# Substitutions in a minibinder against a DUF4878 protein

The binder covered a mostly helical face of its target, a DUF4878 domain-containing protein from Pseudomonadota. That face held a methionine-rich hydrophobic patch, bordered by charged side chains, short strands and a serine-rich loop.

Target sequence: MLLTVLAGCQKQEAPDALYERYYQKSASGIATLEEEAHFYSARKRADVEQKIPAMMKMMGKTRDDVARVYLDMSQTLARCKKIELAGQSVSGNVAELTYRQTDVCGSTSTSPESQKVRLVNEGGWKIDHVEISL

Starting 92-residue minibinder: MPKPFRIKIYVTPKGDDDDDDDDDDDDEDEEEKKEKLKRLFKLAIDAVAKVLDPDADPEKIAAVALQFLNFFDDYYNDYDFKVEFVEEDEDQ

Predicted starting complex, target first:
């Protein structure tokens, strides 16, 4: 088996590379909330997890059903919104990214859209907050 | 309510909604943003409907869909959504 040699070689994935990999995986279809949460900061994971029981109760459905709606929405959005990095600021353990966003699923709109993404470094860059401006 | 329903979605910016200042900004830009948000809400409705029974109450489907839009309270919190159900020939 090929081992990854990381001792003394700390080459972390850049914040934009992490977000874009997440975005590509979302567009392809992430299978579970647990898989998606690997991209999230601890704060964002806790925030999502705290909302799941209320959704299960409101829907009268299981956690897997809630996840299916959430992941289906995430996939559809990622497939329909093309992003291009427009700005990046890194200060200590916080990165702020700005992406230009374009709808590719039949919108006739030409007005600009954007995403502002905050990442925090927790043993690697993690998605902490995403704000989308349409 | 058996099955078909139509939903009209109204989107209002938080804080100053419906105040209707005559003019400042171009109403066309705001209408464009509202249409984008209505499409997003429709996406949520479609995703929820796939999981809930097709015969589920349309008001329940819409309420759940609204919560999914706010499920990631980081995302689209600049707007309030209002829903009006429009039913063709349907009786309560």
């Amino acid at each position: 088996m090929l081992l990854t040699v990381l001792a003394g070689c700390q080459k972390q994935e850049a914040p934009d590379a992490l977000y874009e990999r997440y975005y590509q995986k979302s567009a392809s279809g992430i299978a579970t909330l647990e898989e998606e949460a690997h991209f999230y900061s601890a704060r964002k994971r806790a925030d999502v997890e705290q909302k799941i029981p209320a959704m299960m109760k409101m829907m009268g459905k299981t956690r897997d059903d809630v996840a299916r709606v959430y992941l289906d929405m995430s996939q559809t959005l990622a497939r329909c919104k093309k992003i291009e990095l427009a700005g990046q600021s890194v200060s200590g353990n916080v990165a702020e990214l700005t992406y230009r966003q374009t709808d590719v699923c039949g919108s006739t709109s030409t007005s600009p859209e954007s995403q502002k993404v905050r990442l925090v470094n927790e043993g690697g860059w993690k998605i902490d907050h995403v704000e989308i401006s349409l | 309510m058996p099955k078909p329903f139509r939903i009209k979605i109204y989107v209002t910016p938080k804080g100053d909604d419906d105040d209707d200042d005559d003019d400042d900004d171009d109403d066309e830009d705001e209408e464009e943003k509202k249409e984008k948000l209505k499409r997003l809400f429709k996406l949520a409705i479609d995703a929820v409907a796939k999981v809930l029974d097709p015969d589920a109450d349309p008001e329940k489907i819409a309420a759940v869909a609204l919560q999914f839009l706010n499920f990631f309270d980081d995302y689209y919190n600049d707007y309030d959504f209002k829903v009006e159900f429009v039913e063709e020939d349907e009786d309560q």

All structures and binding outcomes here were predicted in silico from a model of the interface, not measured. In each round, a script made substitutions in the running best, which was also the basis for comparison.

## Round 1: E32D, A44L, F72Y

E32D, A44L and F72Y together left predicted binding about the same. In binder helix 2, D32 hydrogen-bonded to target S111 where glutamate had bonded to S109, and L44 met target M73 as alanine had. In helix 3, Y72 kept the contact with target Y70, added a hydrogen bond to its backbone and reached M73. These additions brought no net gain, so the starting design stayed.

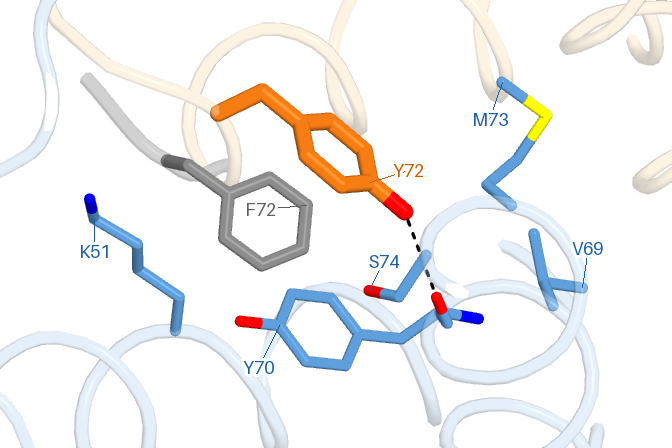
F72Y is shown with target Y70, M73 and S74, with the old side chain gray, the new one orange and target residues blue. Only one of the repeated predictions is pictured each time, with dashes for its possible hydrogen bonds; some don't hold up in repeat predictions, and the text doesn't count them.

## Round 2: A47L

The calculation was indifferent to A47L. The longer side chain in helix 2 extended from target D72 to M73, but binder K50 lost its salt bridge to D72. The changes may have offset each other, and leucine was not kept.

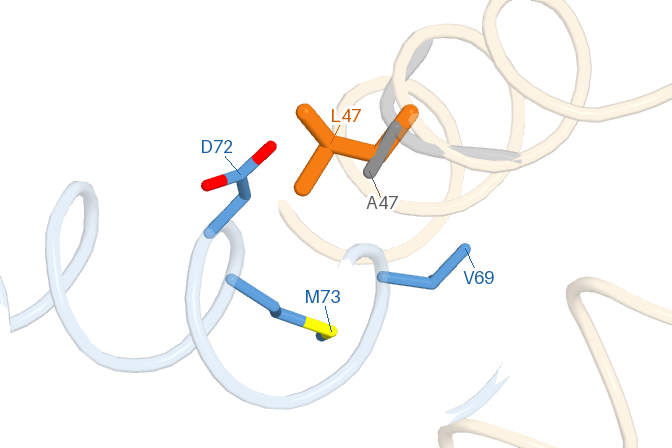
A47L is shown near target V69, D72 and M73.

## Round 3: R39K, Q67E, Y75I

With R39K, Q67E and Y75I, the design was predicted to bind about as well as before. Binder R39 had formed a salt bridge with target D103 while sitting near the like-charged K81; lysine only grazed G106 and S107. Binder E67 still lay against target M55 and M58, and I75, in helix 4, still met I132. None was carried forward.

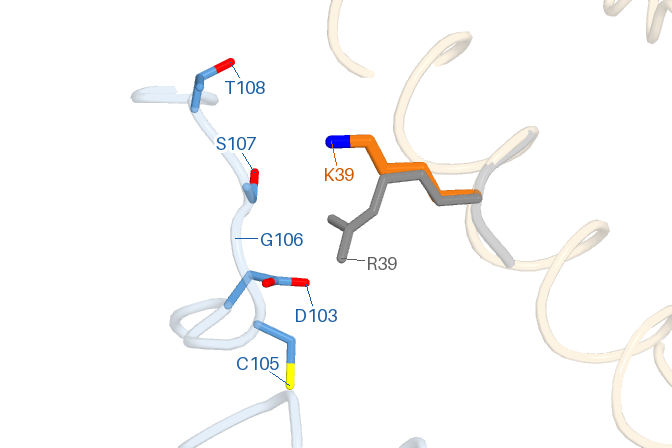
R39K is shown beside target D103, G106 and S107.

## Round 4: L37I, R39Q, F72Q

L37I, R39Q and F72Q made no appreciable difference to predicted binding. Binder I37 only brushed target L134, Q39 gave up the D103 salt bridge, and Q72 rested against M73 instead of Y70. As in round 3, the arginine at binder position 39 appeared dispensable, perhaps because target K81 had offset its attraction to D103. The running best was unchanged.

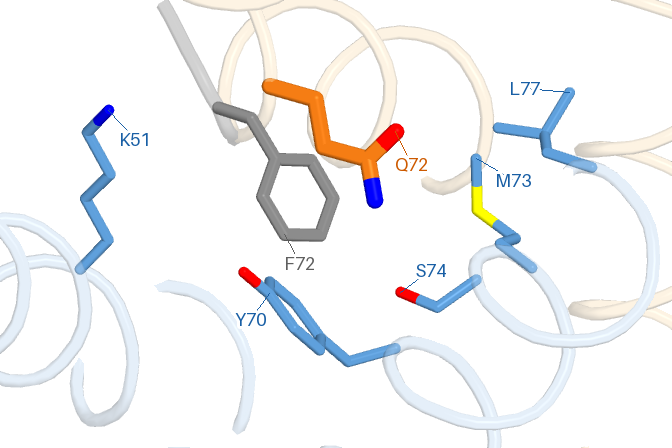
F72Q is shown among target Y70, M73, S74 and L77.

## Round 5: L40F, A47I, V51N

Predicted binding held level after L40F, A47I and V51N, all in helix 2. Binder F40 spread from target L77 to C80, K81 and D103, while I47 added M73 and T76. Binder N51 kept target V69 and hydrogen-bonded to D72, but lost valine's contacts with M59, D65 and R68. Gains and losses may have cancelled, and the set was dropped.

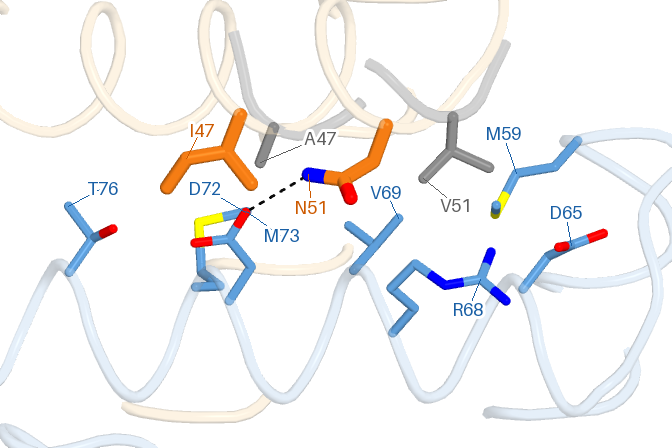
V51N and A47I are shown with target M59, V69, D72, M73 and T76.

## Round 6: E30I, L40R, A47L

The combination of E30I, L40R and A47L was predicted to improve binding, and it became the running best. Binder position 30 had no steady target contact before or after. Position 40 traded leucine's contact with target L77 for salt bridges to D103 and E113, an acidic pair well suited to arginine's long, positive side chain. Binder L47 again reached target M73, and binder L69 now met M73 and L77.

Since A47L alone had been neutral, L40R was a plausible contributor, but no variant isolated it.

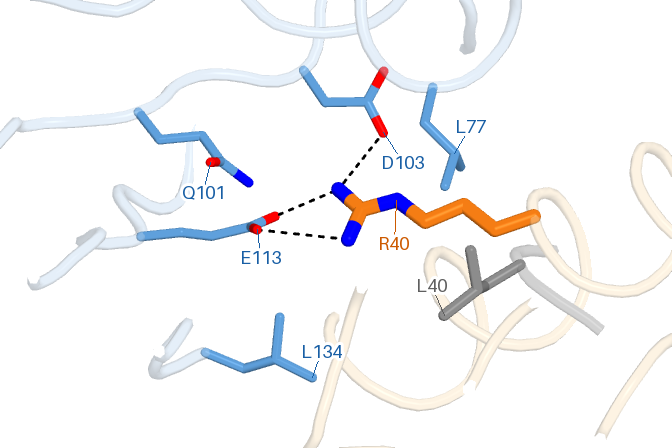
L40R is shown with target L77, D103 and E113.

## Round 7: E35K

E35K was neither favored nor disfavored by the calculation. Neither side chain at this helix 2 position made steady contact with the target, which probably explained why a charge reversal mattered so little. Glutamate stayed.

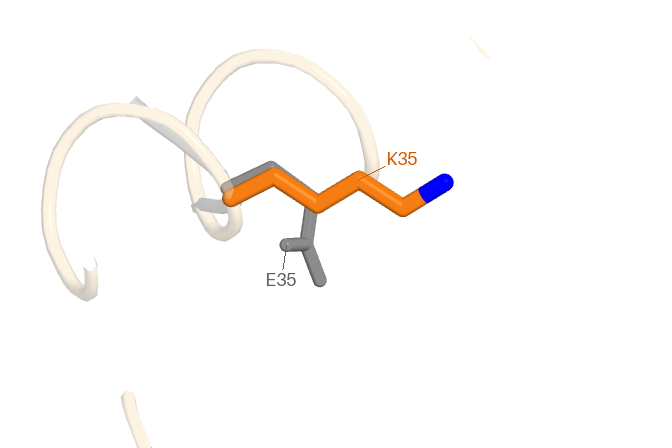
E35K is shown with no target residue close enough to be drawn.

## Round 8: D73I

D73I was predicted to impair binding. In the running best, binder D73, in the loop after helix 3, formed a salt bridge with target K81 and touched I132. Isoleucine lay against target M73 and L77 instead, and binder L69 lost both of those partners. The new hydrophobic contact thus seemed to replace an existing one while sacrificing a charge pair. Aspartate was retained.

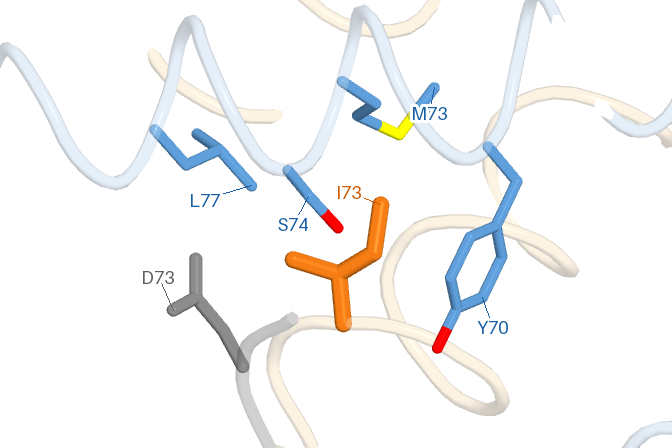
D73I is shown near target M73 and L77, with the old binder laid onto the new pose.

## Round 9: V64G

The calculation disfavored V64G. Binder V64, in helix 3, had nestled against target M58 and M59, whereas glycine only skimmed M55 and M58. Removing the side chain probably left the methionines less well covered, and glycine also tends to destabilize helices. Valine stayed.

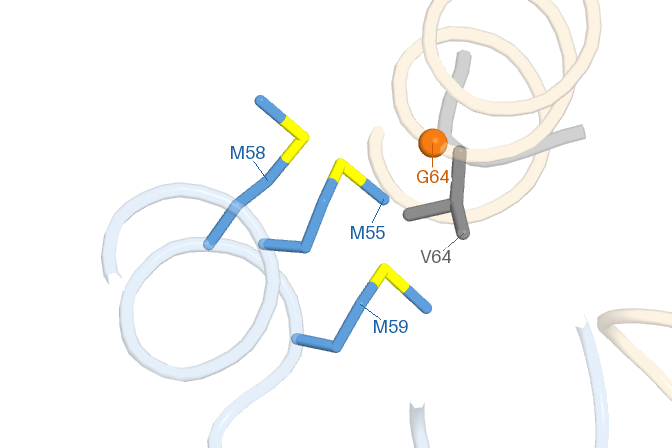
V64G is shown facing target M55, M58 and M59.

## Round 10: L47Y, F72Y, Y75I

A design carrying L47Y, F72Y and Y75I was predicted to bind worse, and was set aside. Both new tyrosines kept their predecessors' contacts and added hydrogen bonds, Y47 to target T76 and Y72 to the backbone of target Y70. Binder I75 kept target L134 but lost I132. Elsewhere, binder R40 lost its bridge to D103. Burying hydroxyl groups costs hydration, which new bonds may not repay, but this round could not single out a cause.

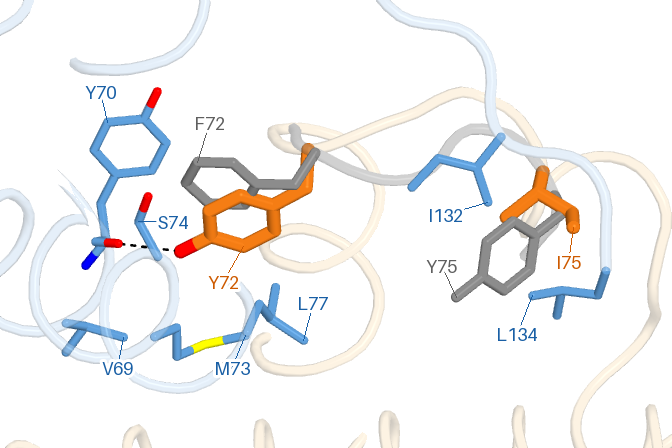
F72Y and Y75I are shown with target Y70, M73, I132 and L134.

## Round 11: V51R, F71K, F72S

V51R, F71K and F72S were together predicted to diminish binding. Binder R51 gained a salt bridge to target D72, but sat near the positive R68 and lost M59 and D65. K71 kept target M55 and Y70 while losing V48 and K51. S72 made no steady contact where phenylalanine had covered target Y70, M73, S74 and L77. Stripping aromatic rings from the hydrophobic patch was a likely cause, though not separable from V51R. All three were discarded.

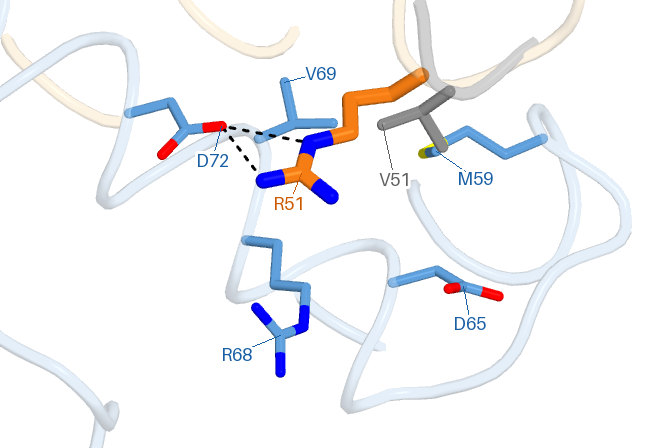
V51R is shown near target R68, V69 and D72.

## Round 12: D74N

Predicted binding was essentially unchanged by D74N. In binder helix 4, aspartate had hydrogen-bonded to target H129; asparagine instead touched E131 and bonded to the backbone of I132. One polar contact apparently stood in for another, and D74 remained.

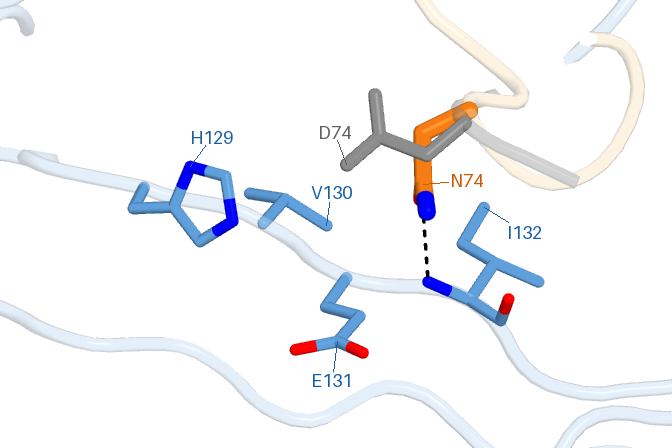
D74N is shown beside target H129, E131 and I132.

## Round 13: F68V

With F68V, the binder was predicted to bind worse. Its F68 had reached from helix 3 into a pocket of target M55, M59, V66, V69, Y70 and M73. Valine touched only V69 and M73, so it was probably too small to fill the space. Phenylalanine was kept.

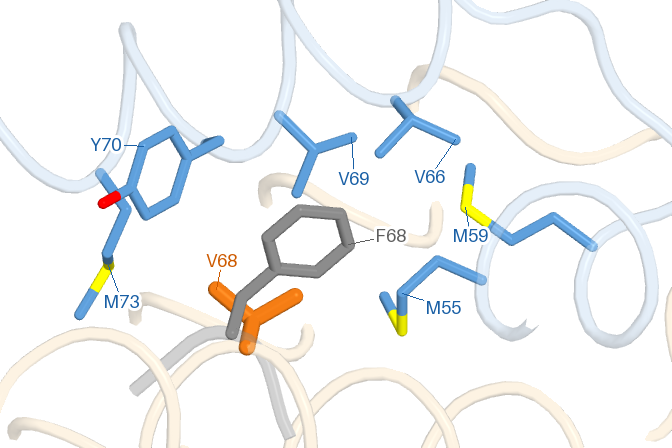
F68V is shown among target M55, M59, V66, V69, Y70 and M73.

## Round 14: K36V

K36V had little effect on predicted binding. Binder K36, in helix 2, had formed a salt bridge with target E113 and a hydrogen bond to the S111 backbone, while valine hardly reached D103 and E113. Those bonds may have been worth little at a watery edge, especially with binder R40 also serving E113. The lysine stayed.

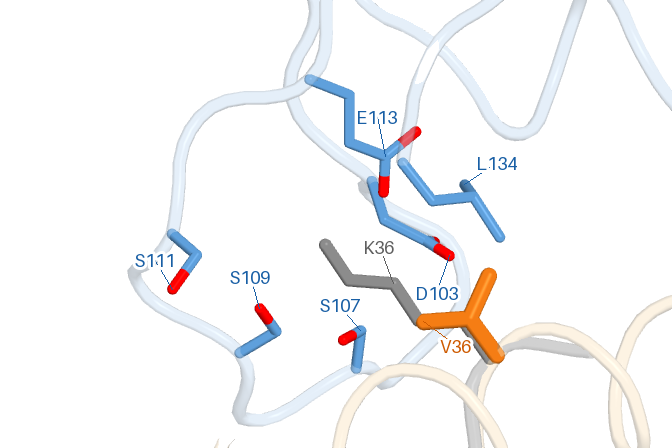
K36V is shown near target D103, S111 and E113.

## Round 15: Y75I

On its own, Y75I was predicted to boost binding, and it joined the running best. Tyrosine had touched target I132 and L134, whereas isoleucine met only L134. Binder K36 and R40 also settled against L134, although R40 lost its D103 bridge. The contacts did not clearly explain the gain.

The same substitution had been in the neutral set of round 3 and the disfavored set of round 10, so its value seemed to depend on its companions. Round 10's decline now pointed toward L47Y, F72Y or their combination with it.

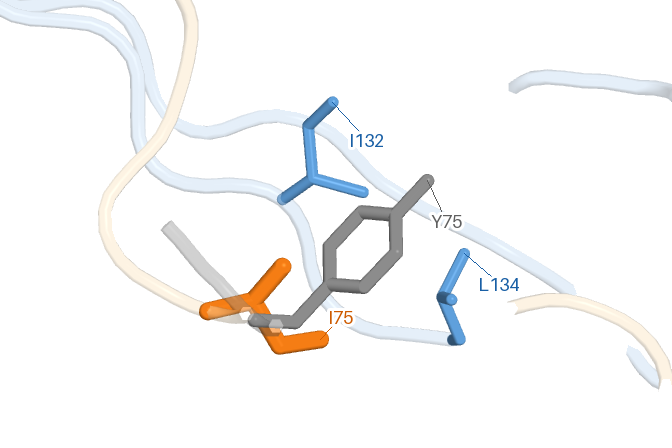
Y75I is shown with target I132 and L134.

## Round 16: E32D, F72Y, D78V

E32D, F72Y and D78V were disfavored by the calculation and not kept. Binder D32 added a hydrogen bond to target S109, and position 78 made no steady contact either way. Y72 bonded to the backbone of target Y70 and S74 but lost L77, while binder R40 lost its E113 bridge. F72Y had now appeared in one neutral and two disfavored sets, never alone, so its role remained uncertain.

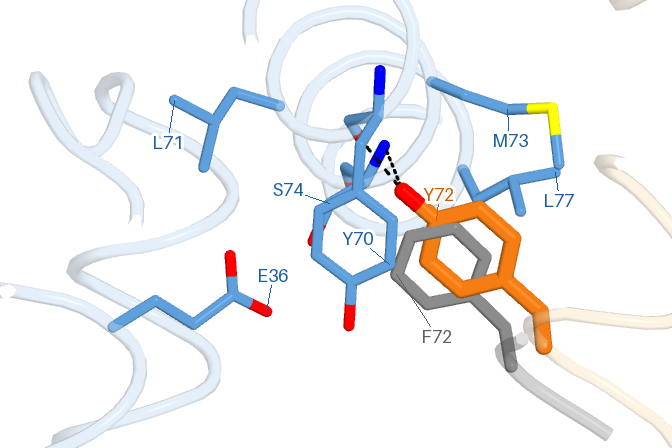
F72Y is shown with target Y70, M73, S74 and L77.

## The final design

The overall best came from round 15 and carried E30I, L40R, A47L and Y75I. It was predicted to bind better than the start, with a confidently modelled interface.

Final sequence: MPKPFRIKIYVTPKGDDDDDDDDDDDDEDIEEKKEKLKRRFKLAIDLVAKVLDPDADPEKIAAVALQFLNFFDDIYNDYDFKVEFVEEDEDQ

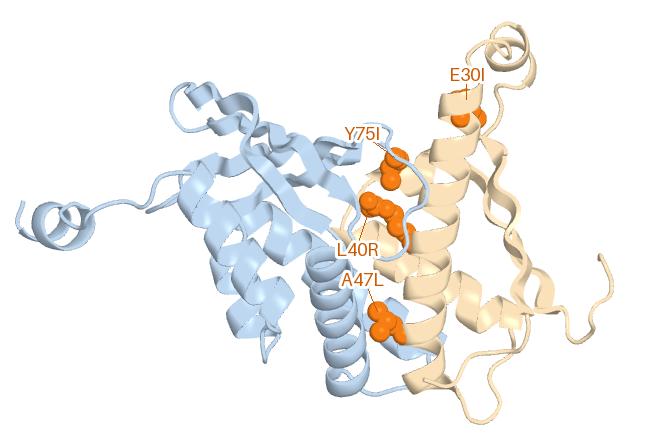
The final complex is shown with the target pale blue, the binder pale orange and side chains that differ from the start as orange spheres.

## What this target wants from a binder

The predictions favored hydrophobic coverage of the target's methionine-rich helices. The clearest evidence was for a large ring at binder position 68 and a nonpolar side chain such as valine at 64. Binder F71 and F72 extended that coverage, with support from L47 and V51, although their individual contributions were less certain.

At the edges, the calculation preferred aspartate to isoleucine at binder position 73, and isoleucine to tyrosine at 75, beside target L134. Arginine at 40, facing the acidic D103 and E113, belonged to a favored combination. Binder positions 35, 36, 39 and 74 tolerated the substitutions tried.

The predictions argued against shrinking the central hydrophobic side chains, against making binder positions 51, 71 and 72 polar together, and against adding tyrosines merely for their hydrogen bonds.